Researcher: The target is a protein-tyrosine-phosphatase from Alphaproteobacteria: MFEIAAVPLERGTLGVAPLPGHESSLATDVETIRDWGAAAVVSMTPTEEMQRLGAQDLPIALDAAGIIWHALPITDFGAPQAASDAQWANLSRALHAELDAGRKVLLHCRGGRGRSGMVALRLMVERGVDPASALAELRTLRPGAVETEAQLAWATAGVP

The starting minibinder is: QRYADMSAEEKRAFFRERFGGRLPSEEPIENAVEELAEEIAEIIAEENSEELAAQYNGDDPDLTLEEKIERRIRVDVALYIRLLQQ

Predicted structure:
Amino acid sequence: MFEIAAVPLERGTLGVAPLPGHESSLATDVETIRDWGAAAVVSMTPTEEMQRLGAQDLPIALDAAGIIWHALPITDFGAPQAASDAQWANLSRALHAELDAGRKVLLHCRGGRGRSGMVALRLMVERGVDPASALAELRTLRPGAVETEAQLAWATAGVP
Amino acid sequence: QRYADMSAEEKRAFFRERFGGRLPSEEPIENAVEELAEEIAEIIAEENSEELAAQYNGDDPDLTLEEKIERRIRVDVALYIRLLQQ
Repeated sequence: MFEIAAVPLERGTLGVAPLPGHESSLATDVETIRDWGAAAVVSMTPTEEMQRLGAQDLPIALDAAGIIWHALPITDFGAPQAASDAQWANLSRALHAELDAGRKVLLHCRGGRGRSGMVALRLMVERGVDPASALAELRTLRPGAVETEAQLAWATAGVP
Repeated sequence: QRYADMSAEEKRAFFRERFGGRLPSEEPIENAVEELAEEIAEIIAEENSEELAAQYNGDDPDLTLEEKIERRIRVDVALYIRLLQQ
């Protein structure tokens, strides 16, 4: 079942979810995302992973629903490489603008735990949430969030 | 108090009180930190296995329940070791 773990922030809301269309119909899952009120969706699943899992049409479906789509491809169990620093700077600026406006941003990977949990933790830390508090809250809302020490290290490097 | 019931502030105090003296005063060798984290995670998992299982039981078919618990605690330990060394 496709479910969104909502992580409320001082302004805006993050959502953490598994890959839409992987275990249920893509149309149904995009409807759930729209009804939840997502302004933007960030996919951490690379294009070839999306294709292998039958979710290649996710960006098209989000566009048809009026939802902004961003790609931040990260290998399973991995973290962004240093070469991605500029991409993250641009993307995070856009995501923080959505959150500052009180809007909702959905983060997903395959399982909705490792890669998406890492990015959620990074955004929380960048917004000034204490890293230990952020991880504890995130894991209450999405059990198993942040699966590797490398993911933790990348996420907490955003401490201001 | 059980680990699974601790807030982040309580966990920070727990790690400082029980494990702070075991951290090297110099920059640690990565393998030594990894071994300490594994040992700490095992201790916490044994003391709290039922609550942790209930809280962290996911759908990953490739890991046993014990492996899921240990992995999750090792991420916690890495975080709190880093905080104690600041």

Modeller: All structures and outcomes here come from computation, not from experiment.

Researcher: Binder Arg72 hydrogen-bonds through the backbone to target Arg139 and touches Gly144, while binder Leu79 rests against target Pro131, Ala132, Leu135 and Leu152. Can I order alanine in place of Arg72 and phenylalanine in place of Leu79, both in helix 4, without losing binding?

Modeller: No, predicted binding drops. The candidate has no reliable pose, so contacts cannot show which substitution is responsible.

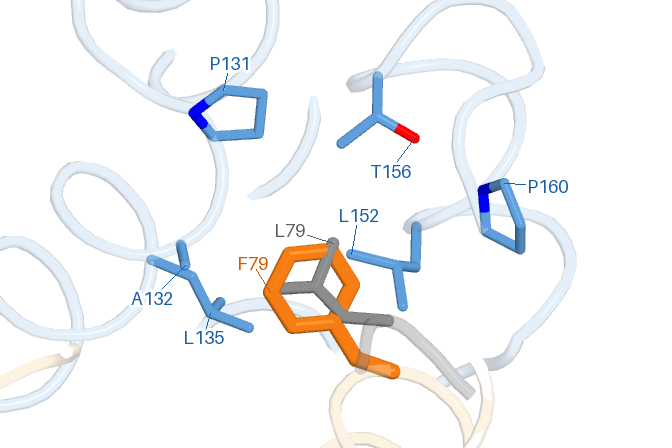
Phenylalanine (orange) in place of Leu79 (gray), with target residues including Pro131, Ala132, Leu135 and Leu152 in blue. These views use one predicted model apiece and draw its polar contacts as dashes; some don't hold up in repeat predictions, and the text doesn't count them.

Researcher: Is binding lost with only phenylalanine in place of Leu79, against that same patch?

Modeller: Yes, predicted binding declines sharply, and the binder's placement is uncertain. This hydrophobic patch may fit leucine better than a larger, rigid ring.

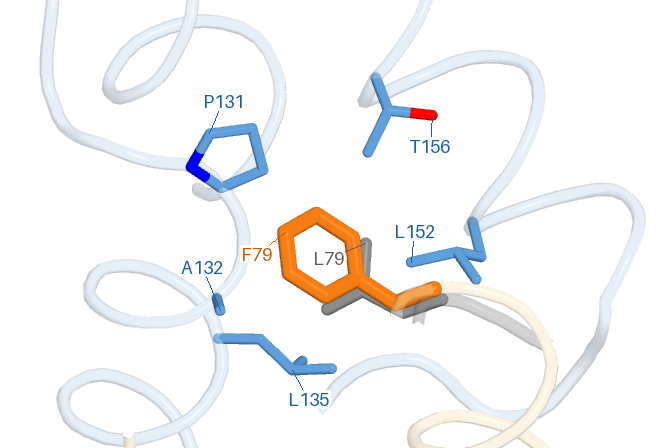
Phenylalanine in place of Leu79, overlaid on the parent pose near target Leu135 and Leu152.

Researcher: Rate phenylalanine in place of Arg71, a helix 4 residue lying against target Glu147.

Modeller: Very harmful to modelled binding, with no dependable pose. An uncharged ring plausibly suits that acidic neighbour less than arginine does.

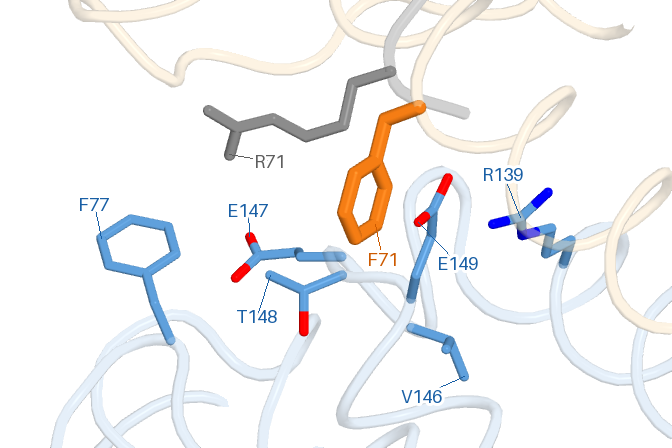
Phenylalanine in place of Arg71, overlaid on the parent pose near target Glu147 and Glu149.

Researcher: Binder loop residue Asn57 has no steady contact, and Arg82 in helix 4 grazes target Leu152, Ala153 and Thr156. Is alanine in place of Asn57 with phenylalanine in place of Arg82 an upgrade or a downgrade?

Modeller: A large predicted upgrade, and it becomes the parent sequence. Phe82 settles against target Thr156 and Val159, and binder Leu83 gains contact with target Pro131, while Ala57 stays unengaged. The ring probably covers this largely nonpolar surface better than a charged side chain, though neither substitution is tested alone.

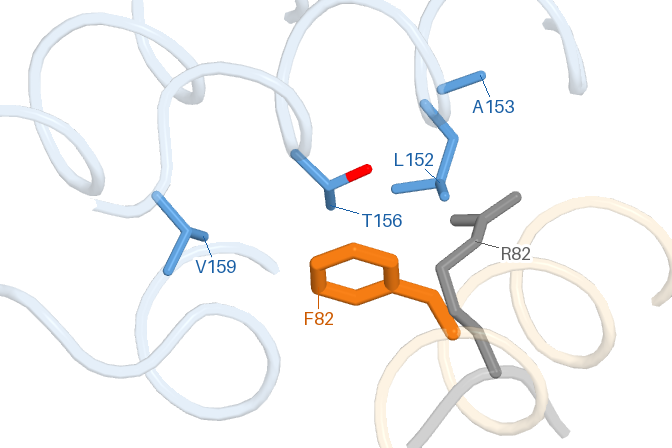
Phenylalanine in place of Arg82, beside target Thr156 and Val159.

Researcher: Ala78 in helix 4 only brushes target Glu149 and Leu152. Would leucine in place of Ala78 raise or lower binding?

Modeller: It is expected to lower it greatly. No trustworthy pose emerges, but there may be too little room for leucine.

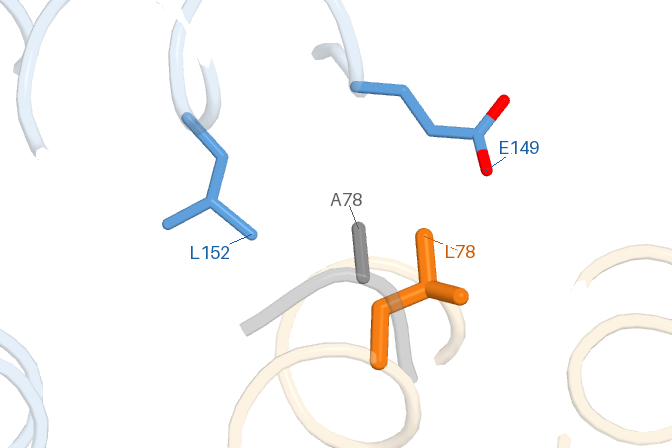
Leucine in place of Ala78, near target Glu149 and Leu152.

Researcher: Val75 in helix 4 sits against target Thr148 and Leu152. Can I safely order lysine in place of Val75?

Modeller: No, modelled binding falls steeply, leaving the pose unresolved. Burying a charge at this mostly nonpolar contact is probably costly.

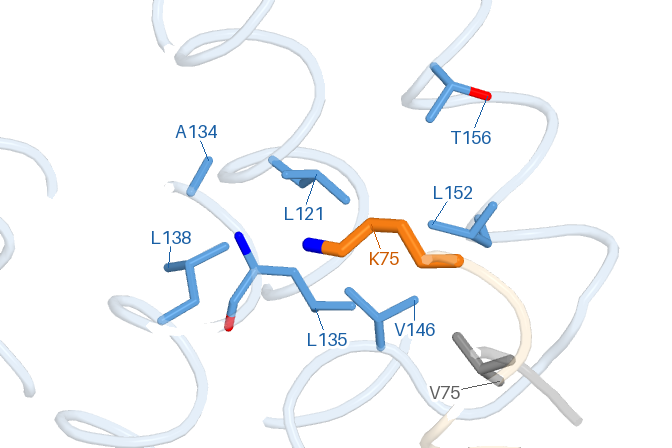
Lysine in place of Val75, overlaid on the parent pose near target Leu135, Val146 and Leu152.

Researcher: Binder loop residue Gly58 skims target Arg113, as binder Ala78 does target Glu149 and Leu152. Is binding lost with tyrosine in place of both Gly58 and Ala78?

Modeller: Yes, predicted binding declines heavily. Tyr58 still hardly reaches Arg113, while Tyr78 lies against target Leu152 and Ala153. The added contact does not explain the decline, and either ring could be at fault.

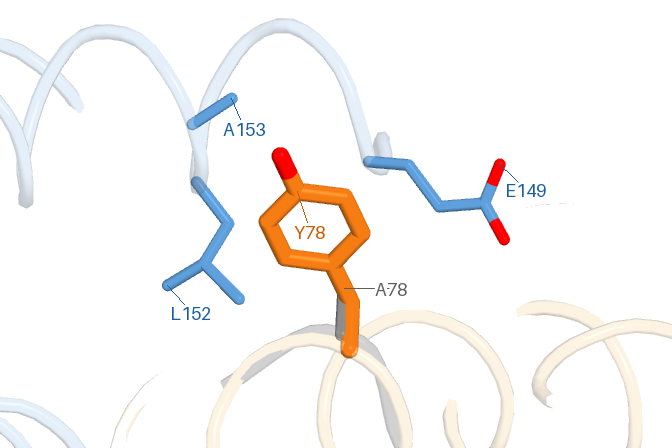
Tyrosine in place of Ala78, with target Glu149, Leu152 and Ala153.

Researcher: Arg74 in helix 4 leans on target Glu149 and forms a salt bridge with it. Rate leucine in place of Arg74, together with valine in place of the lightly engaged Ala78.

Modeller: Very harmful, by prediction, and without a credible pose. Leucine cannot keep the salt bridge, and branched valine favors helices less than alanine, so both may contribute.

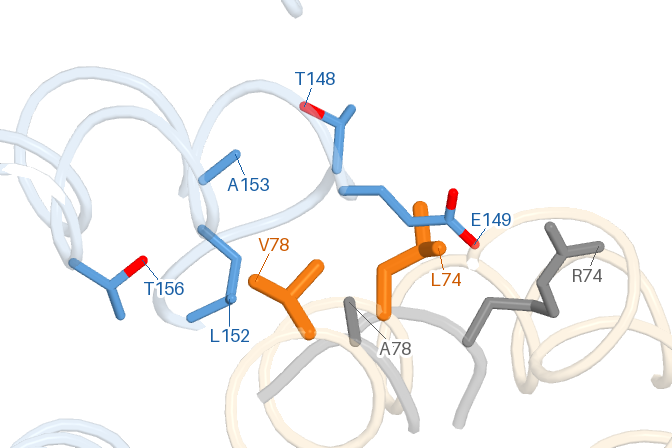
Leucine in place of Arg74 and valine in place of Ala78, overlaid on the parent pose near target Glu149 and Leu152.

Researcher: Is tyrosine alone in place of Arg74, the partner of target Glu149, an upgrade or a downgrade?

Modeller: A large computed downgrade, with no reliable placement. Both replacements at this position remove the positive charge, suggesting that pairing with Glu149 matters.

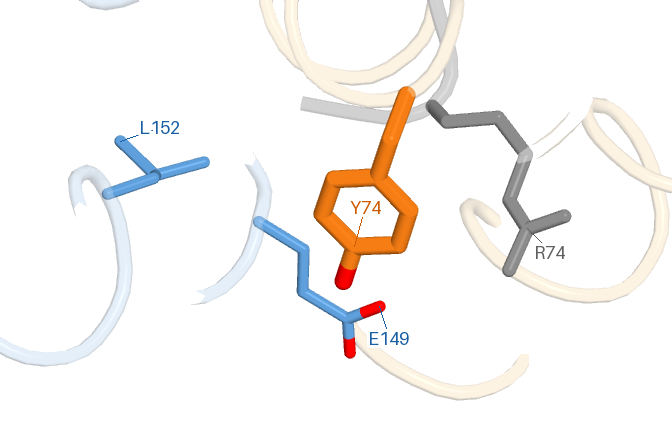
Tyrosine in place of Arg74, near target Glu149 and Leu152.

Researcher: Binder Val75 contacts target Thr148 and Leu152, and binder Phe82 covers target Thr156 and Val159. Would isoleucine in place of Val75 with methionine in place of Phe82 raise or lower binding?

Modeller: Lower it substantially, the prediction says, and the pose shifts. Ile75 adds target Arg139, Glu147 and Glu149, while Met82 moves to target Pro131, Ala132 and Leu152. Binder Leu83 replaces Ala8 against target Ala132, and binder Arg72 leaves target Arg139. The new shapes may push the helix into a poorer fit, though their effects cannot be separated.

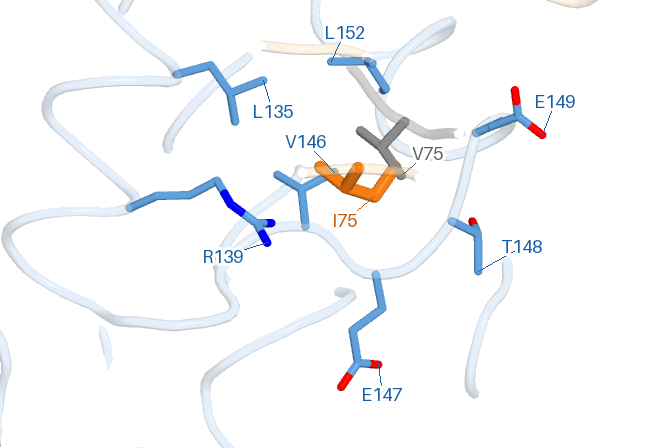
Isoleucine in place of Val75, among target Arg139, Glu147, Thr148, Glu149 and Leu152.

Researcher: Can I order serine in place of Gly58, the loop residue just reaching target Arg113, without losing binding?

Modeller: Yes, predicted binding improves greatly, making this the parent sequence. Ser58 hydrogen-bonds to target Glu147. Binder Ala57 and Asp59 now meet target Arg113, and Asp59 also touches target Gly111. The small hydroxyl side chain seems to anchor the loop so that its neighbours engage too.

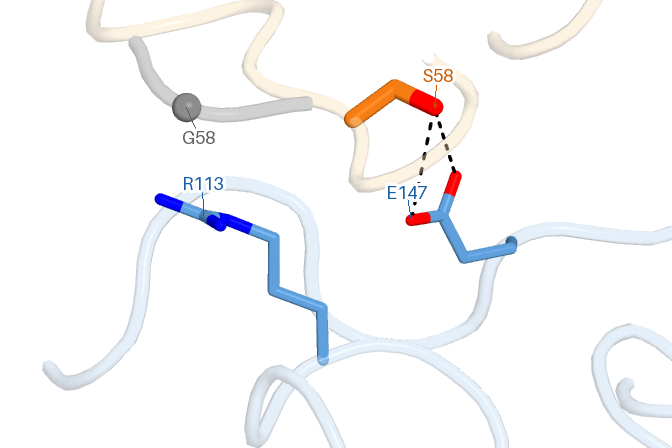
Serine in place of Gly58, with the earlier binder overlaid on the candidate's pose near target Arg113 and Glu147.

Researcher: Arg12 in helix 1 forms a salt bridge with target Asp130, and binder Phe82 rests on target Thr156 and Val159. Rate proline in place of Arg12 with leucine in place of Phe82.

Modeller: Harmful to predicted binding. Pro12 has no steady contact, and Leu82 only grazes target Leu152, Ala153 and Thr156. Binder Ala8 and Tyr80 lose target Ala132, and binder Leu79 loses target Leu135. Proline may distort the helix, and leucine may lack the ring's reach.

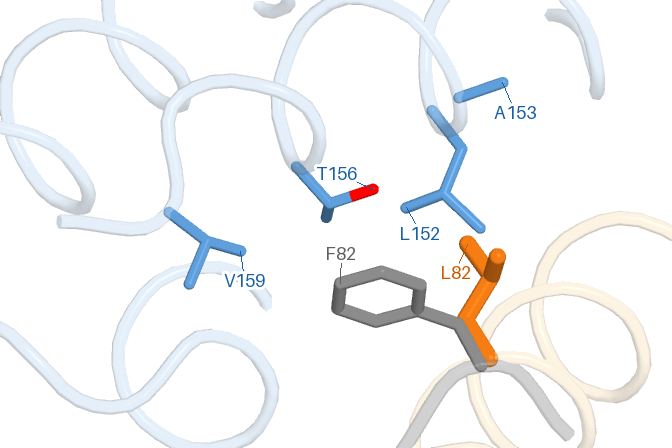
Leucine in place of Phe82, near target Leu152, Ala153, Thr156 and Val159.

Researcher: In helix 4, Ala78 brushes target Leu152 and Tyr80 lies on target Ala132. Is glycine in place of Ala78 with glutamate in place of Tyr80 an upgrade or a downgrade?

Modeller: A large predicted downgrade. Gly78 still brushes Leu152, but Glu80 finds no steady partner. Binder Ala8, Leu79 and Leu83 lose target Ala132, Leu135 and Pro131, respectively. Glycine may loosen the helix, while glutamate probably suits the nonpolar patch poorly.

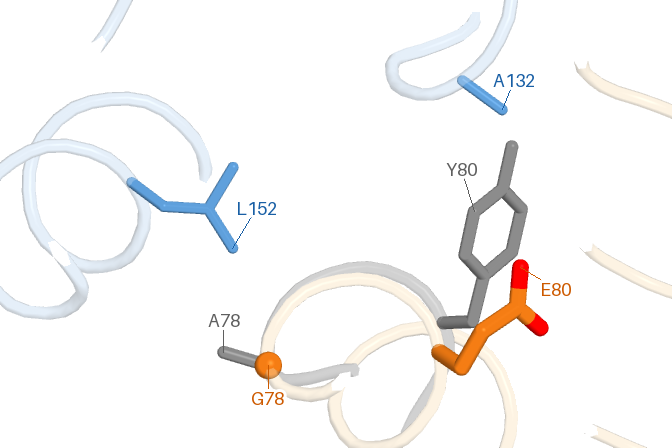
Glycine in place of Ala78 and glutamate in place of Tyr80, with target Ala132 and Leu152.

Researcher: Binder Ser58 hydrogen-bonds to target Glu147. Would glutamate in place of Ser58 raise or lower binding?

Modeller: It is predicted to lower it sharply. Glu58 lies against target Arg113 and forms a salt bridge, but binder Ala57 loses that arginine, and binder Asp59 loses target Gly111 and its backbone hydrogen bond to Glu147. The new charge pair apparently cannot replace the network around serine.

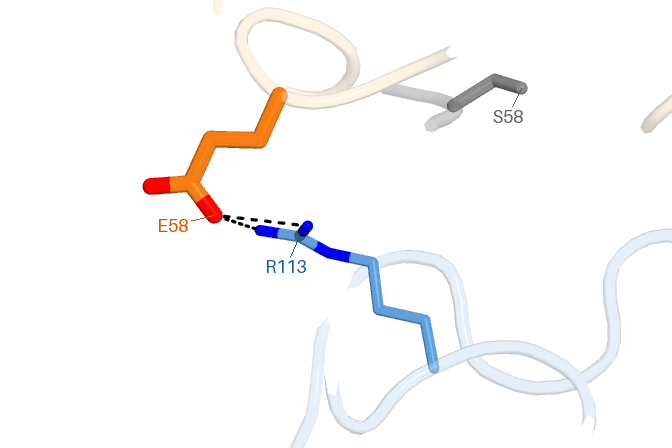
Glutamate in place of Ser58, with the earlier binder overlaid on the candidate's pose beside target Arg113.

Researcher: Binder Ala57 touches target Arg113, and binder Leu79 occupies the patch around target Leu135. Can I order glycine in place of Ala57 with phenylalanine in place of Leu79 and keep binding?

Modeller: No, computed binding drops steeply. Phe79 keeps leucine's partners and binder Phe82 gains target Pro131, but Gly57 only skims target Arg113 and Gly144. Binder Ala8, Arg12 and Ser58 lose target Ala132, Asp130 and Glu147, respectively. Phenylalanine alone is already unfavorable here, and glycine may also slacken the loop.

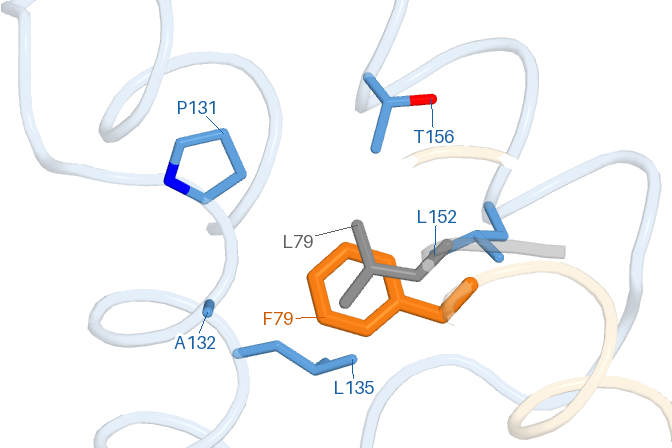
Phenylalanine in place of Leu79, among target Pro131, Ala132, Leu135 and Leu152.

Researcher: Pro28 in helix 2 has no steady target contact. Is binding lost with glutamate in place of Pro28?

Modeller: No, predicted binding improves, and this becomes the parent sequence. Glu28 makes no steady contact either, while binder Arg12 loses its salt bridge to target Asp130 and binder Leu79 loses target Pro131 and Leu135. The contacts do not explain the gain; an effect on the binder's own helix is possible.

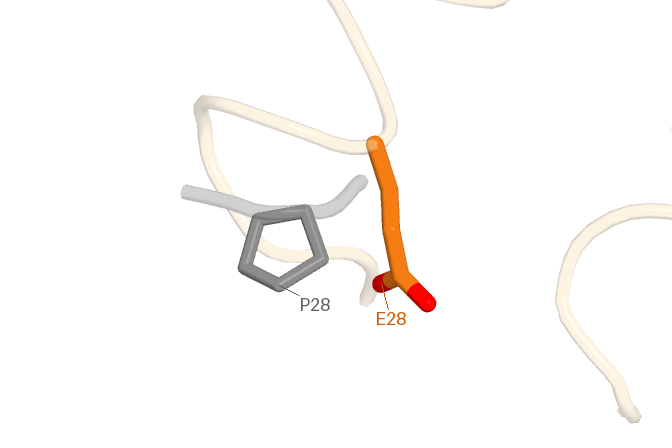
Glutamate in place of Pro28, with the earlier binder overlaid on the candidate's pose and no target residue close enough to draw.

Researcher: Which candidate ranks best overall?

Modeller: The one with glutamate in place of Pro28, alanine in place of Asn57, serine in place of Gly58 and phenylalanine in place of Arg82. Its modelled interface is confident, and its predicted binding is far better than the start's.

Its sequence is: QRYADMSAEEKRAFFRERFGGRLPSEEEIENAVEELAEEIAEIIAEENSEELAAQYASDDPDLTLEEKIERRIRVDVALYIFLLQQ

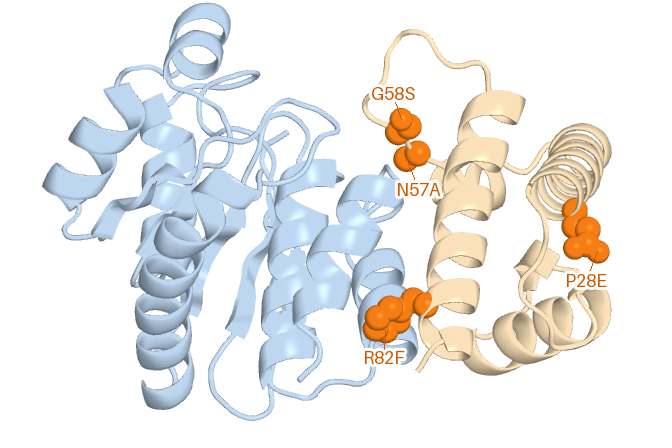
The final complex, with the target pale blue, the binder pale orange and side chains that differ from the start as orange spheres.

Researcher: What does this target want from a binder?

Modeller: The predictions favor a closely fitted nonpolar face on helix 4: Val75 against target Thr148 and Leu152, Leu79 against target Ala132 and Leu152, a small Ala78, and aromatic Phe82 over target Thr156 and Val159. Complementary charges flank it, with binder Arg71, Arg74 and Asp76 meeting target Glu147, Glu149 and Arg139, respectively.

In the binder's loop, they favor a small hydrogen-bond donor, Ser58, for target Glu147, with binder Ala57 and Asp59 against target Arg113.

They disfavor extra bulk at binder positions 78 and 79, lysine at 75, glutamate at 58, and uncharged replacements for the arginines at 71 and 74. An added contact is no assurance of better predicted binding, especially when neighbouring contacts are lost.